# Antibody Fv variants against a ParE-like toxin

An aspartate on a helical face of the target, a ParE-like toxin from a bacterial type II toxin-antitoxin system, met tyrosine, arginine and tryptophan side chains from the starting antibody Fv. All structures and binding changes described here were computed, not measured.

Target sequence: MDLCFTPTCKRFIKKQTSPFQLAIQDEVDEVRSSPEIGESKKGDLAGYRIHKFTLRKQLYLMAYRIQEDSILFCMIGTHENFYRDLKKYLMSEV

Starting design: VH: EVQLVQSGAEVKKPGSSVKVSCKASGGSINDIYFSWVRQAPGQGLEWMGVISNLFDAANYAQKFQGRVTITADESTSTAYMELSSLRSEDTAVYYCAREYSSPDSRRYGEYWGQGTLVTVSS VL: NFMLTQPHSVSESPGKTVTISCTRSSGRIRSYRLQWYQQRPGSAPTTVIYDGKKRASGVPDRFSGSIDSSSNSASLTISGLKTEDEADYYCQSRDGRKWISVFGGGTKLTVL

Predicted structure:
């Protein structure tokens, strides 16, 4: 199953230190191994799943979609304003 | 069936650098980790560092920080390890290995390179 | 950073059982990303146990792994010892926060 990343997601990852980027990849691989581990969302976020993980005592959220032959990772961030930012991302992809 | 094939043995003088290659055949390196591990004669395994080409991220053991550079070239499916300011204590077999981040057990035993002997002598 | 401590050597007779320990110096030992490798002389290492307890493909079921939280250690157990099991064995674990890997010092298994 292929791994795909949006520009928004790539920009977030690029800003992180190398150890943090590698830790994010560990979580991406967990999602690839078990795509249903993320909480399935409804309403405006239908079709998205949210995987949560803690790194250095900070909670992070990772939004993704399961596609036919790939997983698309859309956004990574902390809990504060994450869902508002994700909805804003969806509107900007028009 | 991913195979890791490393470059050949090298003899180096103290103070020089060595660059060992590790080519992955039968697969892409974009979504896996490559680790470099060395073993001095009669000694144990020593982790040197890792690269993930997915995020252009590399990290190194403290002992090698400042002397080691690990890179990858997706177009040739090849990872590289360069160790500078060589000393006789750097004489070792250098292995590349696929370091996993998820539980795909069927591939662990096949993902070590054959090793590259680097001898540092005057 | 943490260390993994293994006995330098162990020995046992064919048909018997041996246990090789791997003790973590700081932080809690976990099955997560804990491997055991076998290395025969002149060869690259091969994986025998991954994630603390799971056997790699092609590894006989006489090889098993376990975790003991009270001693903060992992163990590799080999039952029904065969002369072909004579090798060096390494445990390895990872610090996910710093993303570094650590090998134990290695254990030479002799089958007498």
């Amino acid at each position: 199953m292929d791994l795909c990343f949006t520009p928004t997601c790539k920009r977030f990852i690029k800003k992180q230190t190398s150890p943090f980027q590698l830790a994010i990849q560990d979580e991406v691989d967990e999602v690839r191994s078990s795509p249903e581990i993320g909480e399935s969302k409804k309403g405006d976020l239908a079709g998205y799943r949210i995987h949560k993980f803690t790194l250095r005592k900070q909670l992070y959220l990772m939004a993704y979609r399961i596609q036919e032959d790939s997983i698309l990772f859309c956004m990574i961030g902390t809990h504060e304003n994450f869902y508002r930012d994700l909805k804003k991302y969806l509107m900007s992809e028009v | 069936e991913v195979q890791l094939v490393q470059s050949g043995a090298e003899v180096k003088k103290p103070g020089s650098s060595v660059k060992v290659s590790c080519k992955a055949s039968g697969g892409s390196i974009n979504d896996i980790y490559f680790s470099w591990v060395r073993q001095a004669p009669g000694q144990g395994l020593e982790w040197m560092g890792v690269i993930s080409n997915l995020f252009d991220a590399a990290n190194y053991a403290q002992k090698f920080q400042g002397r080691v550079t690990i890179t990858a070239d997706e177009s040739t499916s090849t990872a590289y390890m360069e160790l500078s300011s060589l000393r006789s204590e750097d004489t070792a077999v250098y292995y590349c290995a696929r370091e996993y981040s998820s539980p795909d057990s069927r591939r662990y035993g096949e993902y070590w390179g054959q090793g590259t002997l680097v001898t540092v002598s005057s | 950073n943490f260390m993994l401590t293994q006995p330098h050597s162990v020995s046992e007779s064919p048909g018997k059982t041996v246990t090789i320990s791997c003790t973590r110096s700081s932080g809690r030992i976990r099955s997560y990303r804990l491997q055991w490798y076998q290395q025969r002389p002149g060869s690259a290492p091969t994986t025998v146990i991954y994630d603390g307890k799971k056997r790699a493909s092609g590894v006989p079921d006489r090889f098993s792994g376990s975790i003991d939280s009270s001693s903060n250690s992992a163990s590799l157990t080999i039952s029904g010892l065969k002369t072909e099991d004579e090798a060096d064995y390494y445990c390895q674990s990872r610090d996910g926060r710093k993303w570094i890997s650590v090998f134990g010092g290695g254990t030479k298994l002799t089958v007498l």

Binder residues carry H: or L: for the heavy or light chain and are numbered sequentially along each, while target residues have no prefix. Each trial modified the best design so far, called the template, and was compared with it.

## Trial 1

H:Phe55Met/H:Ala58Gln/H:Ser101Lys ranked better and became the template. In CDR-H2, H:Met55 kept the phenylalanine's contacts with Ile13, Gln21, Ile24 and Gln25 but lost Phe5, and H:58 stayed peripheral. In CDR-H3, H:Lys101 traded a hydrogen bond to Asp29 for a salt bridge to Glu30 and contact with Ser33. The new charge pair may have offset the lost packing, although no substitution was tested alone.

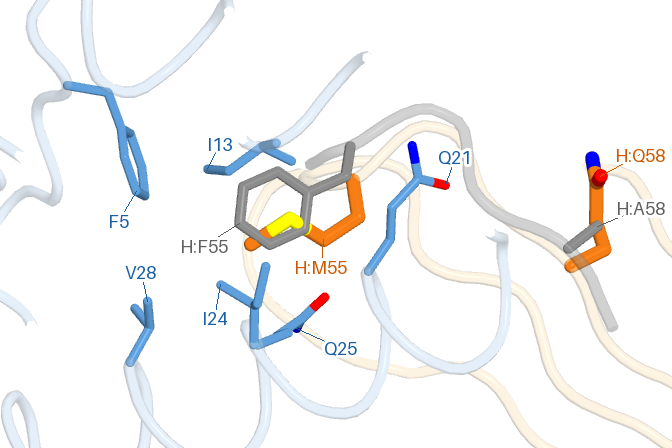
H:Phe55Met/H:Ala58Gln near Phe5, Ile13 and Ile24, with old side chains gray, new ones orange and target residues blue. Here and below, any dashes link polar atoms that lie close in one sampled model; the discussion ignores those that don't recur across predictions.

## Trial 2

H:Met55Arg was predicted to weaken binding greatly. The Fv adopted a different pose, in which the arginine paired with Glu27, hydrogen-bonded to the Ala23 backbone and lay against Leu55. The nonpolar patch around Ile13 and Ile24, which methionine had covered, probably could not accommodate a charge.

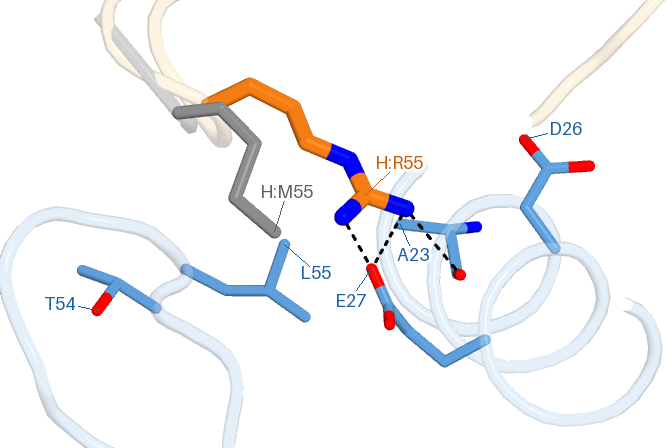
H:Met55Arg with Ala23, Glu27 and Leu55, the two binders superimposed.

## Trial 3

L:Arg33Gly ranked far worse. The CDR-L1 arginine had formed salt bridges with Asp26 and Glu30, one helical turn apart, and the variant could not be placed reliably on the target. Glycine offers neither reach nor charge, so it presumably deprived this acidic stretch of an important partner.

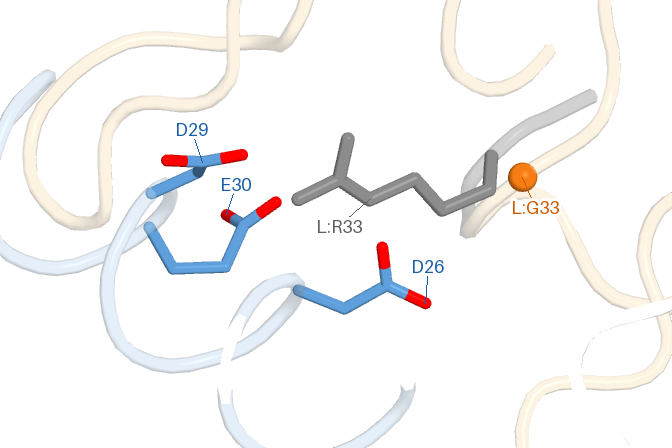
L:Arg33Gly overlaid on the template pose beside Asp26, Asp29 and Glu30.

## Trial 4

H:Met55Phe/H:Lys101Ser/H:Pro103Phe was predicted to strengthen binding and was carried forward. The two reversions restored packing against Phe5 and the hydrogen bond to Asp29. H:Phe103 lay against Arg32 and Ser33 as proline had, perhaps offering a broader face to the arginine's flat guanidinium group. The new template differed from the start only by H:Gln58 and H:Phe103, so one or both accounted for its advantage over that design.

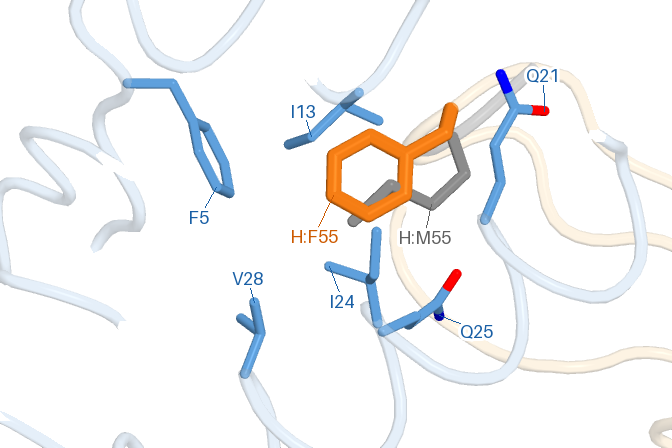
H:Met55Phe among Phe5, Ile13, Gln21, Ile24 and Gln25.

## Trial 5

H:Ser101Thr/H:Ser102Gly/L:Arg94Leu ranked worse. Threonine preserved the hydrogen bond to Asp29, but glycine gave up the one to Glu30, and leucine in CDR-L3 could not replace the salt bridge to Asp26. L:Arg33 also lost its pairing with Glu30. Poorer complementarity to the acidic helix was the likely cause, though it could not be assigned to one substitution.

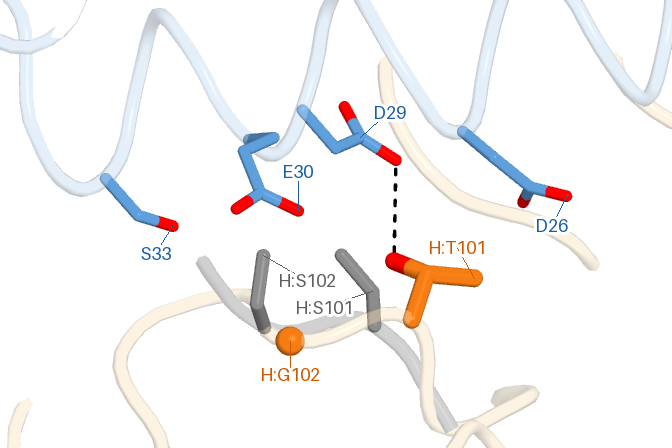
H:Ser101Thr/H:Ser102Gly facing Asp26, Asp29, Glu30 and Ser33.

## Trial 6

H:Ser101Gln ranked better and was retained in the template. Glutamine hydrogen-bonded to Asp29 just as serine had, while the salt bridge from L:Arg33 to Asp26 and the contact of L:Trp99 with Ala23 disappeared. The longer side chain may have reached the carboxylate with better geometry, but the contacts alone did not explain the gain.

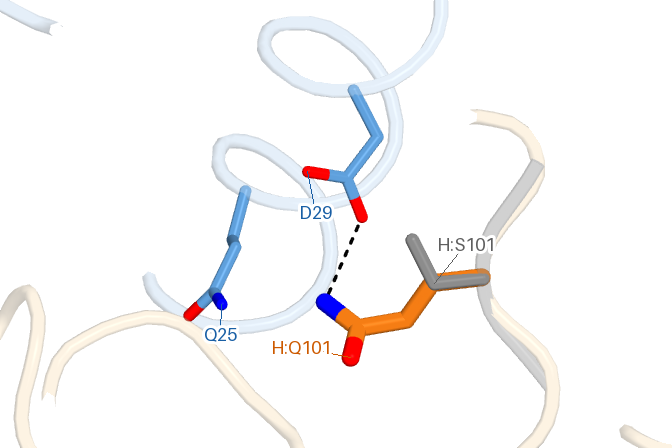
H:Ser101Gln beside Gln25 and Asp29.

## Trial 7

With L:Arg94Trp, predicted binding weakened sharply. The arginine had formed a salt bridge with Asp26, and no dependable complex was obtained without it. Together with the leucine variant in trial 5, this suggested that hydrophobic bulk could not stand in for positive charge here.

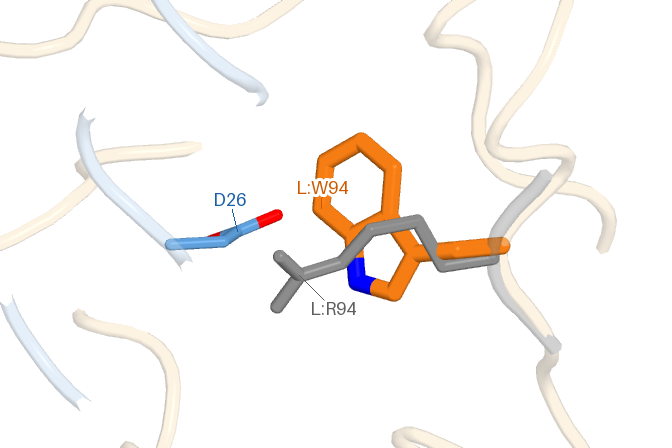
L:Arg94Trp overlaid on the template pose next to Asp26.

## Trial 8

H:Ala57Glu ranked far below the template. The alanine methyl group in CDR-H2 had fitted against Ser18 and Leu22, whereas the variant's placement was uncertain. Glutamate was probably too long and too polar for this close contact, and it added negative charge opposite an already acidic helix.

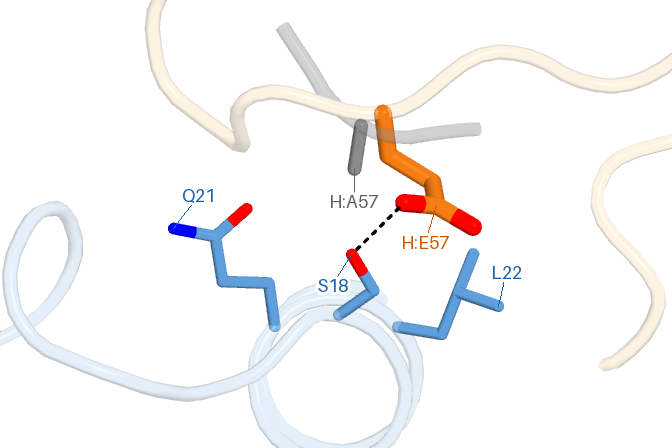
H:Ala57Glu with Ser18, Gln21 and Leu22.

## Trial 9

H:Ile32Asn/H:Ser52Ile/H:Ser102Tyr was predicted to weaken binding greatly. H:Ile32 had only grazed Gln25, but H:Ser52 had hydrogen-bonded to it, and H:Ser102 had bonded to Glu30 and the Asp29 backbone. Replacing both small serines with bulky residues may have broken these bonds and crowded the interface. With no reliable pose, the cause remained unresolved.

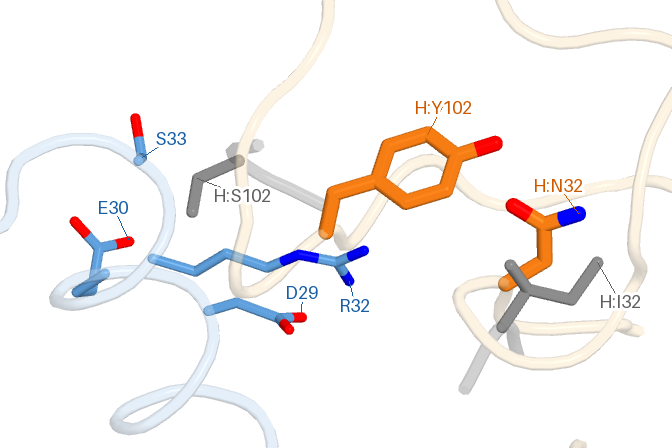
H:Ile32Asn/H:Ser102Tyr overlaid on the template pose with Asp29, Glu30, Arg32 and Ser33.

## Trial 10

H:Tyr33Phe/H:Asn59Ile/H:Phe103Asp ranked far worse. The ring at H:33 in CDR-H1 still rested on Leu22, Gln25 and Asp26, but without its hydroxyl it lost hydrogen bonds to the Asp26 side chain and the Leu22 and Asp26 backbones. H:Asp103 made no lasting contact where phenylalanine had covered Asp29, Arg32 and Ser33, possibly because Asp29 repelled it. Either loss could have outweighed the new packing of H:Ile59 against Ser18, Pro19 and Leu22.

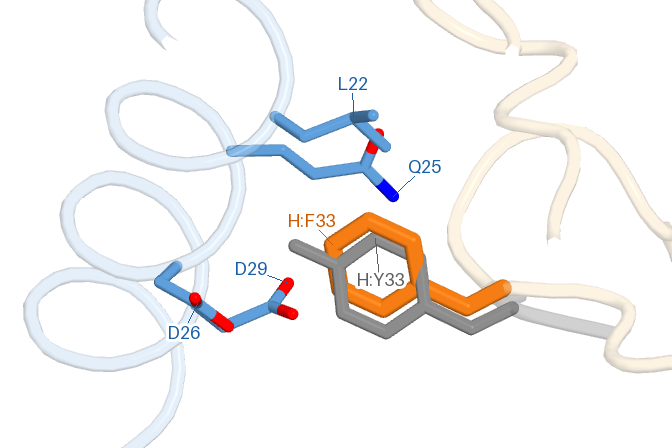
H:Tyr33Phe against Leu22, Gln25, Asp26 and Asp29.

## Trial 11

H:Leu54Ile was predicted to weaken binding substantially. This CDR-H2 side chain stayed on Gln25 but moved from Leu3 to Phe5 along the target's strand. Hydrogen bonds from the H:Asp31 backbone to Gln25, and from H:Ser102 to Asp29 and Glu30, were lost. Because the two residues are isomers, shape was the likely cause: branching nearer the backbone may have altered how the neighboring loops sat.

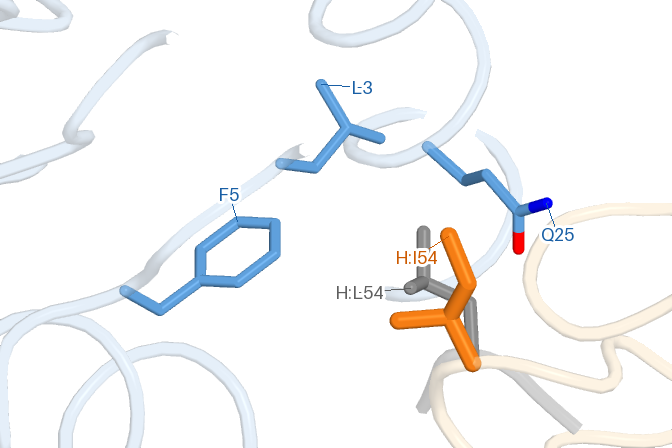
H:Leu54Ile near Leu3, Phe5 and Gln25.

## Trial 12

H:Asp56Asn/H:Asn59His/H:Gln101His ranked far worse than the template. H:56 remained marginal to Gln21, and H:His59 settled against Pro19. H:His101 failed to keep the hydrogen bond to Asp29, and the adjacent H:Ser102 lost its bonds too. A rigid imidazole may have been unable to position a donor as glutamine did, although its effect was not isolated.

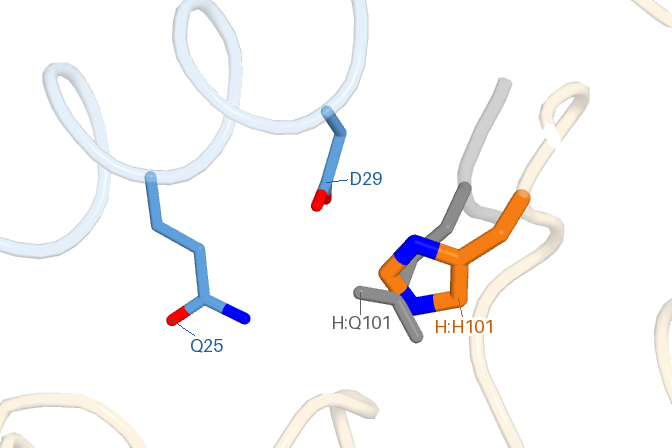
H:Gln101His beside Gln25 and Asp29.

## Trial 13

H:Asp31Ala/L:Tyr32Thr/L:Gly96Asp was predicted to weaken binding. H:Ala31 hydrogen-bonded through its backbone to Gln25 and Arg32 but lacked the aspartate's salt bridge to Arg32. The shorter L:Thr32 lost the tyrosine's hydrogen bond to Asp26, and L:Asp96 brought a like charge close to that same residue. Each change plausibly worsened the polar match.

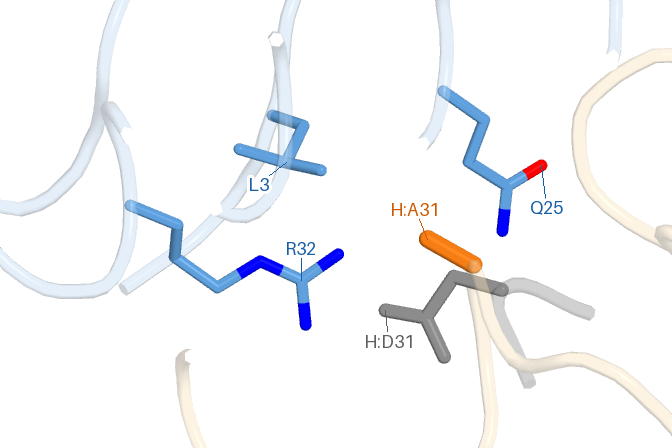
H:Asp31Ala with Leu3, Gln25 and Arg32.

## Trial 14

H:Asp31Leu/H:Gln101Tyr/L:Trp99Met ranked far worse. Leucine removed the salt bridge to Arg32, and tyrosine leaned on Arg32 instead of bonding to Asp29. L:Met99 still touched Leu22 but lacked the indole's contact with Pro19 and its hydrogen bond to Asp26. The pose shifted, bringing CDR-H1 against Asp2 and Leu3 and taking H:Tyr33 off Leu22, perhaps because several polar anchors had gone at once.

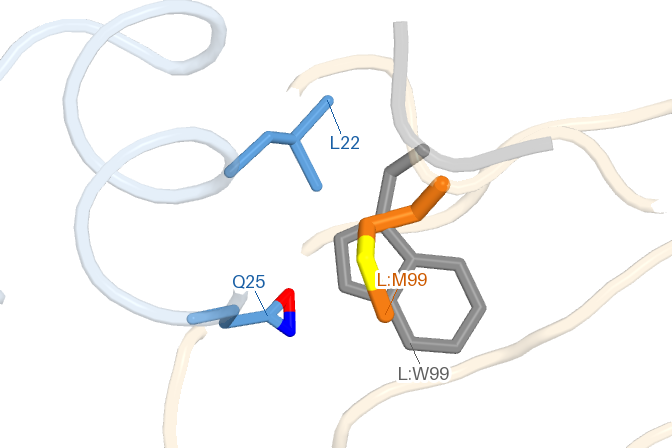
L:Trp99Met with Leu22 and Gln25, the two binders superimposed.

## Trial 15

For H:Gln58Ala/H:Gln101Tyr/L:Arg30Glu, predicted binding was much weaker. H:58 only brushed Ser18 and Leu22 in either form, and L:30 made no persistent contact, although reversing its charge could have mattered at a distance. H:Tyr101 exchanged the Asp29 hydrogen bond for packing against Ser33, and H:Ser102 lost its bonds. As in trials 12 and 14, a ring at H:101 appeared unsuitable, but it was never tested alone.

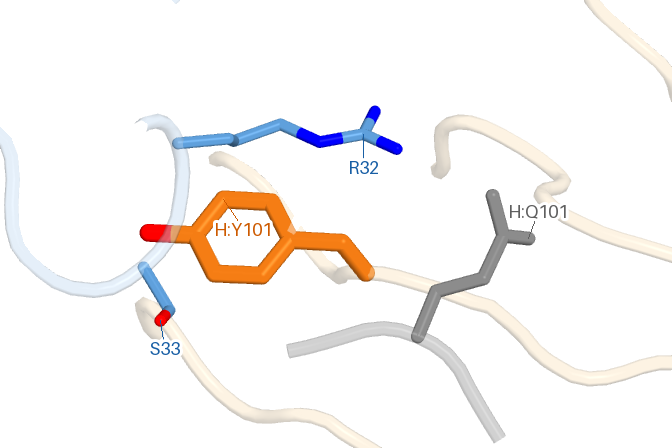
H:Gln101Tyr with Arg32 and Ser33, the two binders superimposed.

## Final design and target preferences

The best design was the template from trial 6, which carried H:Ala58Gln/H:Ser101Gln/H:Pro103Phe relative to the start. It ranked far better than the starting design, and its interface was predicted with confidence.

Final design: VH: EVQLVQSGAEVKKPGSSVKVSCKASGGSINDIYFSWVRQAPGQGLEWMGVISNLFDAQNYAQKFQGRVTITADESTSTAYMELSSLRSEDTAVYYCAREYQSFDSRRYGEYWGQGTLVTVSS VL: NFMLTQPHSVSESPGKTVTISCTRSSGRIRSYRLQWYQQRPGSAPTTVIYDGKKRASGVPDRFSGSIDSSSNSASLTISGLKTEDEADYYCQSRDGRKWISVFGGGTKLTVL

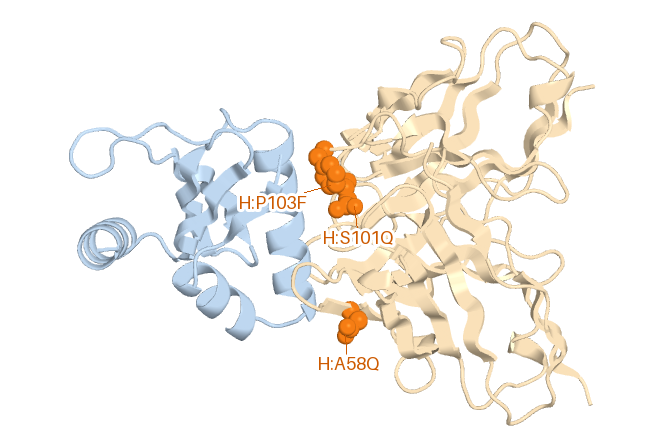
The final complex, with the target pale blue, the binder pale orange and side chains that differ from the start as orange spheres.

The predictions favored positive charges and hydrogen-bond donors along the target's acidic helix. Asp26 was held by L:Arg94, H:Tyr33, L:Tyr32 and L:Trp99, Asp29 by the flexible amide of H:Gln101, and Glu30 by L:Arg33 and H:Ser102. The basic Arg32 was matched by an acid, H:Asp31, and an aromatic face, H:Phe103. The nonpolar patch of Leu3, Phe5, Ile13 and Ile24 was best served by leucine at H:54 and phenylalanine at H:55, where methionine also appeared acceptable. Small residues suited the close approaches, with H:Ala57 against Leu22 and H:Ser52 bonded to Gln25.

Single substitutions gave the clearest predictions of what to avoid: loss of L:Arg33 or L:Arg94, arginine at H:55, glutamate at H:57 and isoleucine at H:54. Combined substitutions argued less directly against rings at H:101, bulk at H:52 or H:102, acids at H:103 or L:96, and removal of H:Asp31 or the donors surrounding Asp26.